# An antibody Fv against a DUF305 domain-containing protein

The target was a DUF305 domain-containing protein from Methylobacteriaceae: MQMSGSRGVPAGADYNESDADFMMRMVPHHRMAVSMAASAYSNAKNPFVRDFALKIFAAQKAEIENMERWLMARGLKPASSM

The starting antibody Fv, numbered sequentially along each of its heavy (H:) and light (L:) chains, was: VH: QVQLVQSGAEVKKPGSSVKVSCKASGGSISLDFISWVRQAPGQGLEWMGWIFASLGSANYAQKFQGRVIITADESSNTAYMELNSLKSEDTAVYYCAKLDALPDPSDSNSNTFALDIWGQGTMVTVSS VL: DIVLTQTPLSLPVSLGDQASISCRSSQSLLESDGNTYLHWYLQKPGQSPKLLIYKISNRASGVPDRFSGSGSGTDFTLKISRVEAEDLGVYFCSQHSIPRPGTFGAGTKLELK

Computed backbone of the complex, before any changes:
Amino acid sequence: MQMSGSRGVPAGADYNESDADFMMRMVPHHRMAVSMAASAYSNAKNPFVRDFALKIFAAQKAEIENMERWLMARGLKPASSM
Amino acid sequence: QVQLVQSGAEVKKPGSSVKVSCKASGGSISLDFISWVRQAPGQGLEWMGWIFASLGSANYAQKFQGRVIITADESSNTAYMELNSLKSEDTAVYYCAKLDALPDPSDSNSNTFALDIWGQGTMVTVSS
Amino acid sequence: DIVLTQTPLSLPVSLGDQASISCRSSQSLLESDGNTYLHWYLQKPGQSPKLLIYKISNRASGVPDRFSGSGSGTDFTLKISRVEAEDLGVYFCSQHSIPRPGTFGAGTKLELK
């Protein structure tokens, strides 16, 4: 018997359920942060806020791409929401 | 890698409108800035505006303000540029391009903000 | 809007020559984050522009090392150490910095003779 809602980590995988859960759930959190950062630096008056938002945008967008690549290589998909 | 494929060439009369599509494949454009650039025959490149697709917020060059509408549809992974009240001087090739906002590989604390991926272009001819 | 002035507008060369193209901006392109978002594109006949150099001096992927960019503030230069046939076309400098409107230079046509 298998639990309903399990991710079904394959036997012998190089990852466990905790790894999958983190990677799958962190993507939508990062997407929200990237969108907030894009809005902030596009509309900012203060140069510190603009530059801070720009760094967040770039870094977290790159992290999304890395996490999505890690997920895709293992037949996983990002969670649809947080 | 993302690829951008634009809609086909169009012939339009003065005073009409044109809407050019820019469909992405090989990746989502939801978190990208998509720019529109045009080039009249034998002329240079002219920036028209850009959009951040997931927010739907667009920015326009002053020359085109009031005549251009840039939109995006996340579900079809497609950006659009609509130009209204066409004049003969709007005859041009219209390009979409993705703005690369990723960190610079040679400097992890900076961004490129270069137009790294371009569509093939859409010729729009405005003639009476 | 920031105006980018390229010189020369036409640059006739022989294959193997060194070529140098200048781009001058109407104001400093140094941003508050310490970056300068000045880029170079090459457009070959009948093709879309392709990114060549980004942020003054960084070669885009697949761009040979005979291309180099330099400059600061308002004055920028693209150099080709030895022109090859595949290098012919129109070179554009550009500046893009969201939210500031992007602009392009008028272009420099690199052509034989």

All structures and effects on binding described here were predicted by computer, not measured.

## The CDR3 loops and their neighbours

The first variant carried H:Asn111Tyr, in CDR-H3, where the asparagine had rested against Leu54 of the target (target residues carry no prefix). Predicted binding was improved. The tyrosine kept Leu54 and also reached Lys55 and Ala58, probably because its broad ring could span a turn of the target helix. H:Phe113 gained contact with Phe57, while H:Leu55 lost Ala38 and H:Pro103 lost Ala58 and Ala62. This variant became the parent sequence, the basis for subsequent replacements and comparisons.

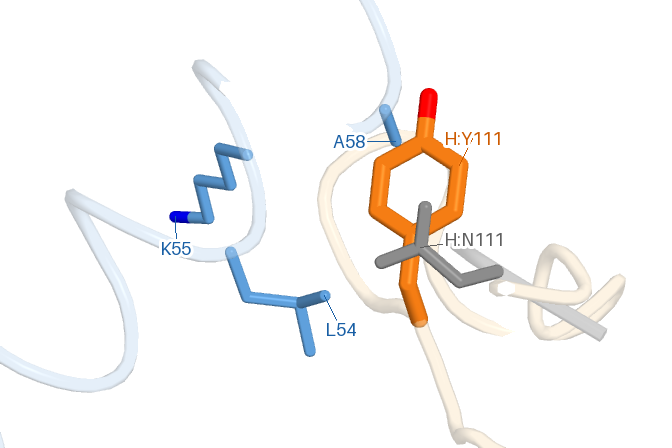
H:Asn111Tyr beside Leu54, Lys55 and Ala58, with the old side chain gray, the new one orange and target residues blue. Dashes in these pictures mark polar contacts in a single prediction; a bond that most other predictions lack is treated as absent in the text.

Next came H:Tyr111His/L:Ile98Asn/L:Pro99Arg/L:Arg100His. H:Tyr111 had covered Leu54, Lys55 and Ala58. In CDR-L3, L:Ile98 had packed and made a backbone hydrogen bond with Tyr41, L:Pro99 had touched Ser42, and L:Arg100 had no lasting partner. The variant was a poorer predicted binder and was dropped. It could not be placed reliably on the target, so its contacts were unknown. Putting polar groups at several packing positions may have been the cost.

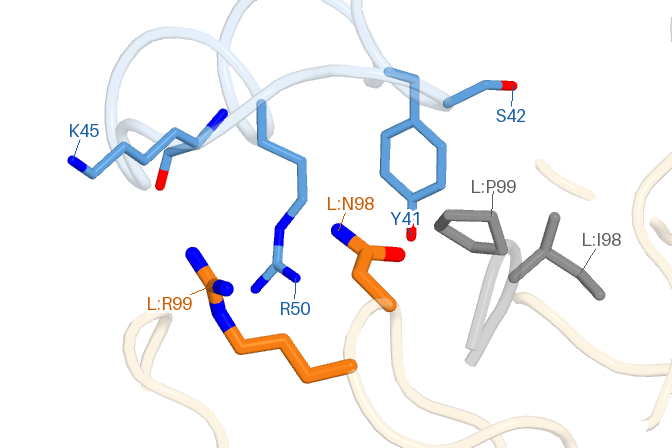
L:Ile98Asn/L:Pro99Arg overlaid on the parent's pose, with Tyr41, Ser42, Lys45 and Arg50.

H:Asp32Ala/H:Phe52Leu/H:Ser54Asp/H:Asn109Val involved all three heavy-chain loops. H:Asp32 had formed a salt bridge with Lys61, H:Phe52 had lain against Ser35, Ala38 and Phe57, H:Ser54 had hydrogen-bonded to Ser35, and H:Asn109 had touched Lys55. Predicted binding was greatly reduced, and the parent sequence stayed. No dependable bound structure emerged. The loss of a charge pair and an aromatic ring offered a plausible explanation, but the individual effects could not be separated.

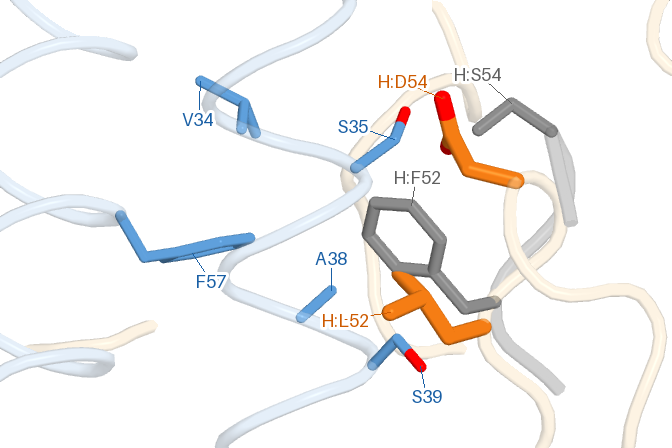
H:Phe52Leu/H:Ser54Asp overlaid on the parent's pose, with Val34, Ser35, Ala38, Ser39 and Phe57.

## CDR-L1 and CDR-H2

L:Asp33Tyr replaced a CDR-L1 aspartate that had formed a salt bridge with Arg50. The replacement was predicted to boost binding and was carried forward. The new ring lay against Pro47, Phe48 and Asp51. Proline and phenylalanine offer good surfaces for aromatic packing, which seemingly outweighed the salt bridge. The aspartate had also sat near Asp51 in the starting design, so removing its negative charge may have relieved some repulsion.

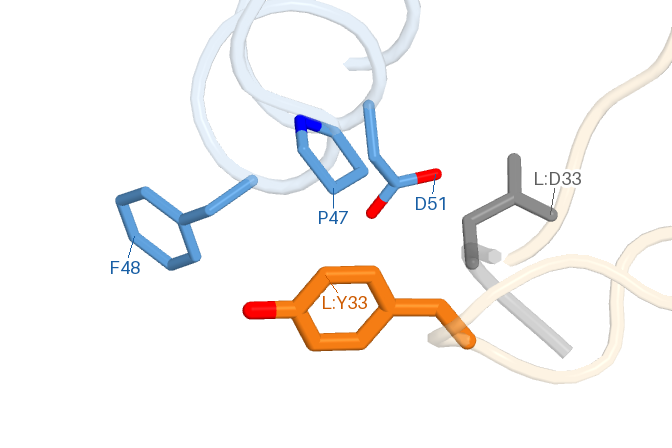
L:Asp33Tyr with Pro47, Phe48 and Asp51, the old binder superimposed on the new pose.

H:Ser57Lys/H:Ala58Thr/L:Tyr37Pro/L:Ala60Phe altered CDR-H2, CDR-L1 and CDR-L2. L:Tyr37 had grazed Tyr41 and Leu54, and the others had made no consistent target contact. This was a better predicted binder and became the parent sequence. H:Lys57 lay along Ser42 and hydrogen-bonded to Asn43, whereas the other new residues found no steady partner. Elsewhere, Arg50 gained hydrogen bonds with L:Ser97 and the backbone of L:Ile98, and H:Trp50 lost Ser42. The long reach of lysine was the most visible explanation, although an indirect effect of the other replacements was also possible.

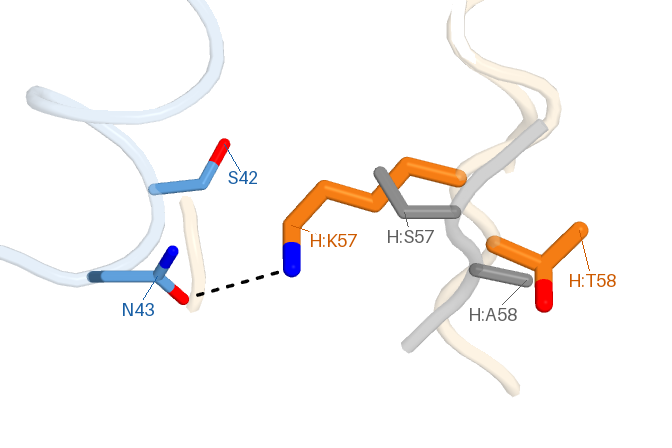
H:Ser57Lys/H:Ala58Thr with Ser42 and Asn43.

In H:Leu55Tyr/L:Tyr33Gln, the CDR-H2 leucine had touched Ser35 and Ser39, and the CDR-L1 tyrosine had covered Pro47, Phe48 and Asp51. The pair was predicted to diminish binding and was set aside. H:Tyr55 met the same serines, but L:Gln33 retained only Asp51. Uncovering the nonpolar Pro47 and Phe48 seemed the likelier cause, though neither replacement was tried alone.

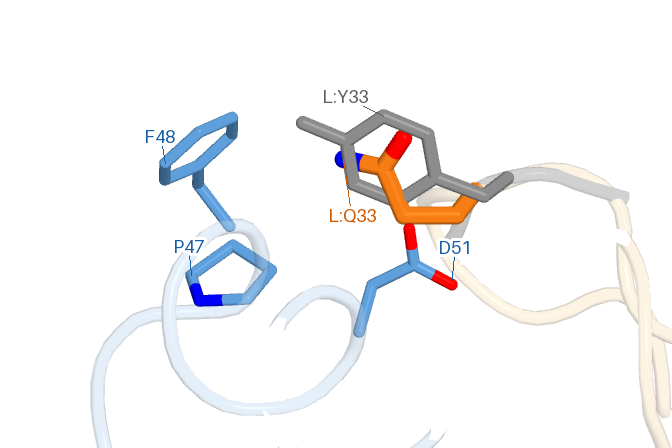
L:Tyr33Gln near Pro47, Phe48 and Asp51.

H:Lys57Asn/L:Tyr33Asp changed the same tyrosine, together with the lysine that had engaged Ser42 and Asn43. Predicted binding was reduced, so neither replacement was kept. The shorter H:Asn57 only brushed Ser42 and lacked the bond to Asn43, while L:Asp33 placed its negative charge near Asp51. Lost reach, lost packing and repulsion could each have contributed.

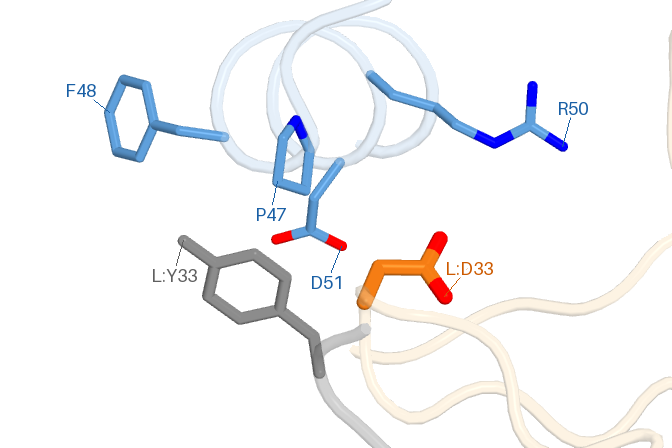
L:Tyr33Asp with Pro47, Phe48, Arg50 and Asp51.

The next variant was H:Leu55Gln/H:Asp100Glu/L:Tyr33Met/L:Ile98Asp. Beforehand, H:Leu55 had touched Ser35 and Ser39, H:Asp100 in CDR-H3 had paired with Lys61, and L:Tyr33 had covered Pro47, Phe48 and Asp51. L:Ile98 had contacted Tyr41 and Ser42, with a backbone hydrogen bond to Arg50. A poorer predicted binder resulted and was discarded. H:Glu100 and L:Met33 kept their predecessors' partners, and H:Gln55 touched Ser35 and bonded to its backbone. L:Asp98, however, only skimmed Tyr41 and Arg50, and the hydrogen bonds from H:Ser54 to Ser35 and L:Ser97 to Arg50 disappeared. A carboxylate, which is costly to take out of water, probably suited the surface of Tyr41 less well than isoleucine.

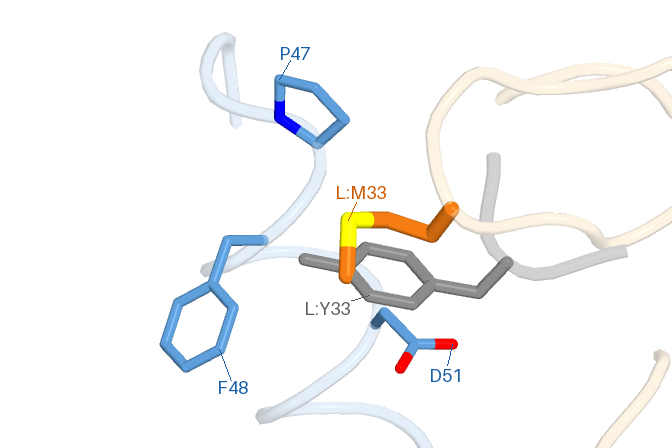
L:Tyr33Met with Pro47, Phe48 and Asp51.

H:Phe33Ile/L:Tyr33Met repeated that light-chain replacement alongside one in CDR-H1, where the phenylalanine had met Ala38 and Phe57. Predicted binding was sharply reduced, and the parent sequence was retained. L:Met33 again kept the tyrosine's partners, but H:Ile33 reached only Phe57. H:Lys57 lost Ser42, and L:Ser97 and L:Ile98 lost their bonds to Arg50, although L:Ser32 gained Pro47. The smaller, branched isoleucine may have been unable to bridge Ala38 and Phe57, but a cost from the methionine could not be excluded.

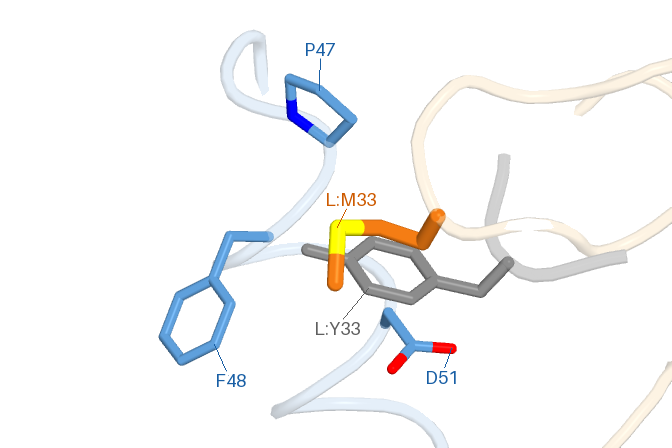
L:Tyr33Met in this variant, beside Pro47, Phe48 and Asp51.

## CDR-H3 and CDR-L2

H:Ser108Pro replaced a CDR-H3 serine that had no persistent contact with the target. Predicted binding was essentially unchanged, and the serine stayed. The proline found no partner either, and the loop apparently accommodated its more restricted backbone.

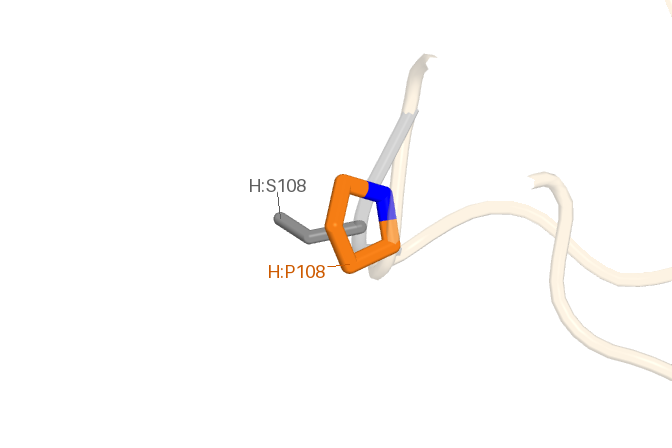
H:Ser108Pro, with no target residue near enough to draw.

L:Ile56Val shortened a CDR-L2 side chain that had not steadily engaged the target. The variant was neither a better nor a poorer predicted binder and was not adopted. Valine also remained out of contact, so trimming a carbon here probably left the interface undisturbed.

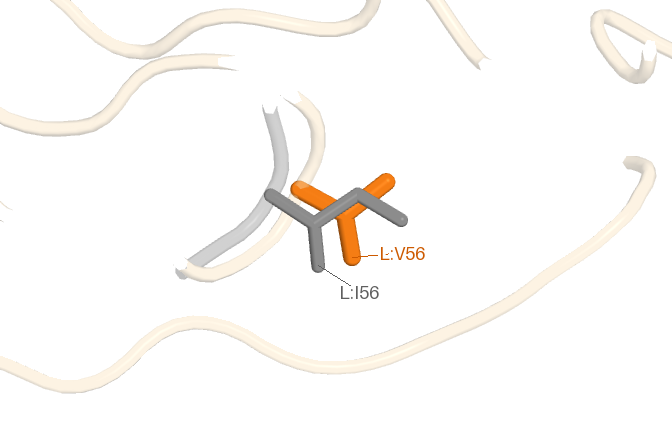
L:Ile56Val, with no target residue close enough to show.

H:Asn109Gly removed a CDR-H3 side chain that had leaned on Lys55. Predicted binding stayed about level, and the asparagine was retained. Glycine made only glancing contact with Lys55, suggesting that the original packing had contributed little.

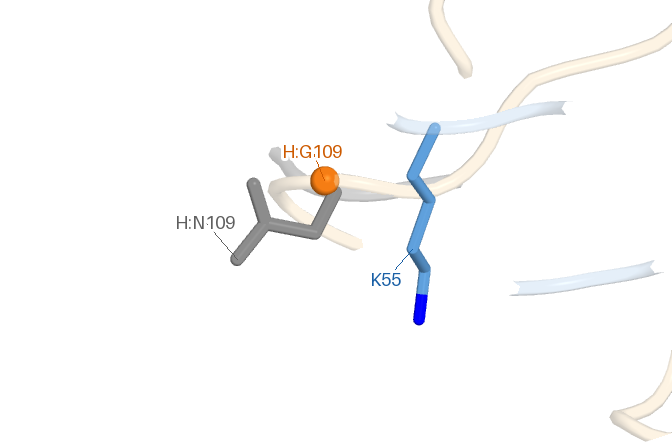
H:Asn109Gly beside Lys55.

## The loops facing Ser35, Phe57 and Lys55

H:Ser54Pro replaced the CDR-H2 serine that had hydrogen-bonded to Ser35. This was predicted to diminish binding and was not kept. Proline, which has no hydrogen-bond donor, scarcely reached Ser35. In CDR-H1, H:Leu31 lost Val34 and its backbone bond to Lys61, and instead rested against Lys61 and Ile64. The missing polar contact and this rearrangement were both plausible causes.

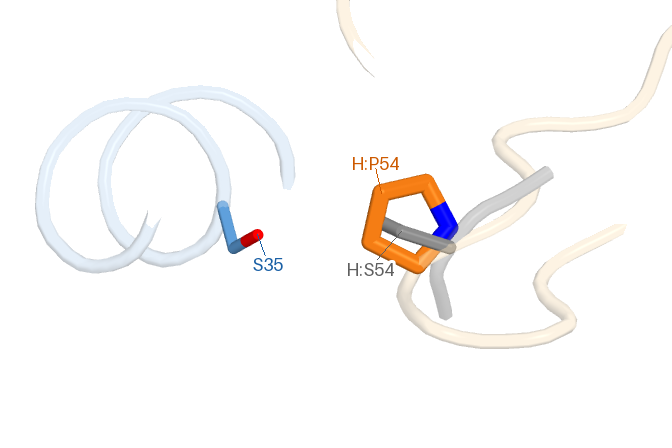
H:Ser54Pro beside Ser35.

H:Ala53Leu/H:Ser54Asn changed that same partner of Ser35 and the adjacent alanine, which had no regular target contact. Predicted binding was improved, and both replacements entered the parent sequence. H:Asn54 preserved the hydrogen bond to Ser35, consistent with a preference for a polar side chain there, while H:Leu53 made no steady contact. The contacts did not explain the gain, and neither replacement could be credited alone.

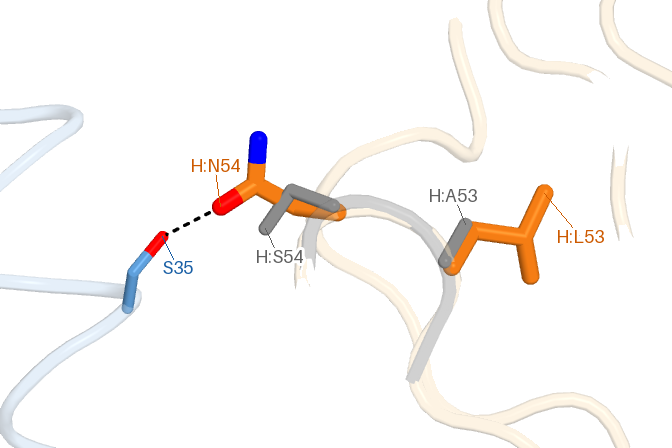
H:Ala53Leu/H:Ser54Asn with Ser35.

H:Phe52Leu exchanged the CDR-H2 ring that had lain against Ser35, Ala38 and Phe57. The result was a far poorer predicted binder, so the phenylalanine stayed. Leucine touched only Ala38, and H:Leu31 lost its backbone bond to Lys61. Hydrophobicity alone seemed insufficient: the position probably needed a large, flat ring to reach from Ser35 across to Phe57. This replacement may also have contributed to the earlier decline in the variant that included it.

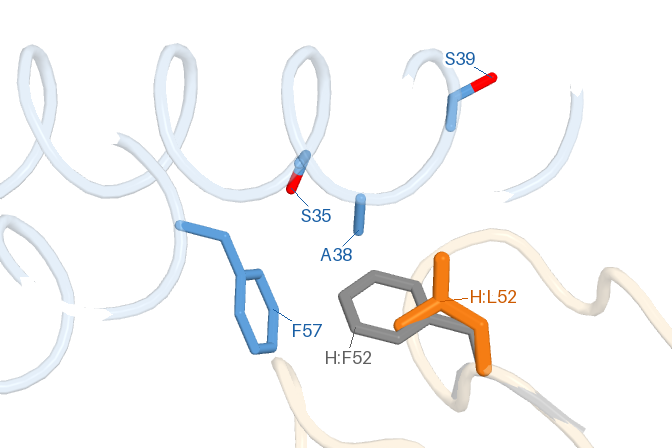
H:Phe52Leu with Ser35, Ala38, Ser39 and Phe57.

H:Phe52Met/L:Ile98Phe replaced the same ring, plus the CDR-L3 isoleucine that had touched Tyr41 and Ser42 and bonded through its backbone to Arg50. The combination was predicted to diminish binding greatly and was rejected. L:Phe98 preserved the isoleucine's contacts, whereas H:Met52 reached only Ala38. H:Leu55 lost Ser35, and the bonds from H:Leu31 to Lys61 and L:Ser97 to Arg50 were gone. The resemblance to the leucine variant pointed to the missing H:Phe52 ring, without ruling out a cost from L:Phe98.

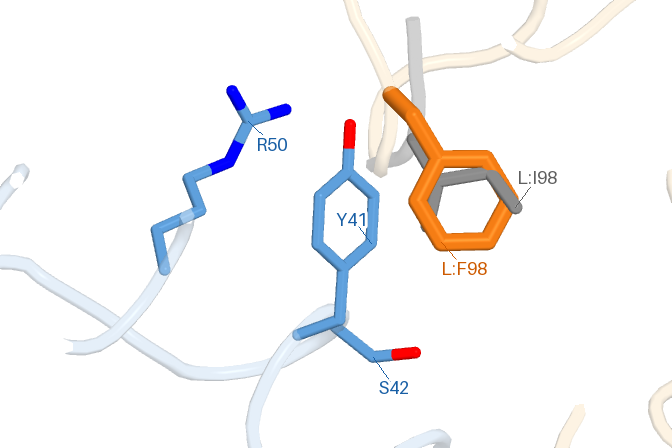
L:Ile98Phe with Tyr41, Ser42 and Arg50.

H:Asn109Gly was then tried in the updated parent sequence, where the asparagine only grazed Lys55. Predicted binding was about the same, and the replacement was not taken up. Glycine brushed Lys55 too, again suggesting that this side chain mattered little.

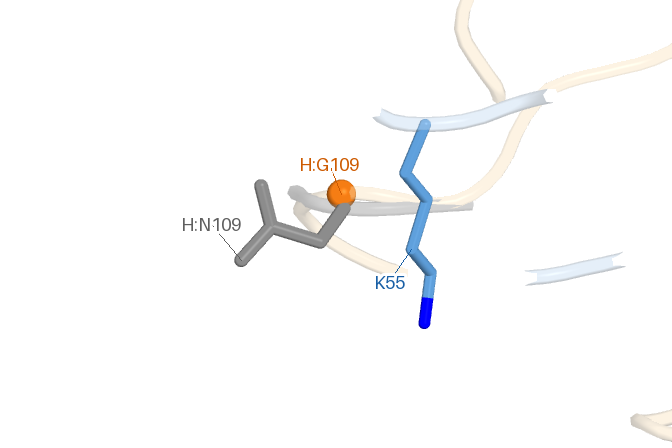
H:Asn109Gly in the updated parent sequence, beside Lys55.

## The whole interface

The best design combined H:Ala53Leu/H:Ser54Asn/H:Ser57Lys/H:Ala58Thr/H:Asn111Tyr with L:Asp33Tyr/L:Tyr37Pro/L:Ala60Phe and was a far better predicted binder than the starting Fv.

Its sequence was: VH: QVQLVQSGAEVKKPGSSVKVSCKASGGSISLDFISWVRQAPGQGLEWMGWIFLNLGKTNYAQKFQGRVIITADESSNTAYMELNSLKSEDTAVYYCAKLDALPDPSDSNSYTFALDIWGQGTMVTVSS VL: DIVLTQTPLSLPVSLGDQASISCRSSQSLLESYGNTPLHWYLQKPGQSPKLLIYKISNRFSGVPDRFSGSGSGTDFTLKISRVEAEDLGVYFCSQHSIPRPGTFGAGTKLELK

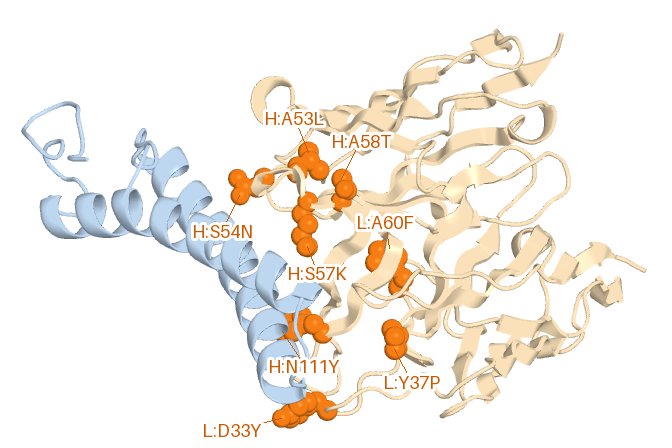
The final complex, with the target pale blue, the binder pale orange and side chains that differ from the start as orange spheres.

The predictions favored aromatic side chains spread across the target's helices. Single replacements gave the clearest support to H:Phe52 against Ser35, Ala38 and Phe57, to H:Tyr111 along Leu54, Lys55 and Ala58, and to L:Tyr33 over Pro47, Phe48 and Asp51. Combined replacements suggested keeping a ring at H:Phe33 and a nonpolar side chain such as L:Ile98 against Tyr41. H:Phe113 also lay against Tyr41, Leu54 and Phe57, but was never varied.

Around this packing, the favored design had polar partners: a small hydrogen-bonding residue, H:Asn54, for Ser35, the long H:Lys57 for Asn43, the acidic H:Asp32 for Lys61, and CDR-L3 hydrogen bonds for Arg50. Their separate contributions were less certain.

The predictions argued against an aliphatic substitute for H:Phe52, proline in place of H:Asn54, and aspartate in place of L:Tyr33, near Asp51. More tentatively, they disfavored shrinking H:Phe33 or making L:Ile98 polar. The replacements tried at H:Ser108, H:Asn109 and L:Ile56 made little predicted difference.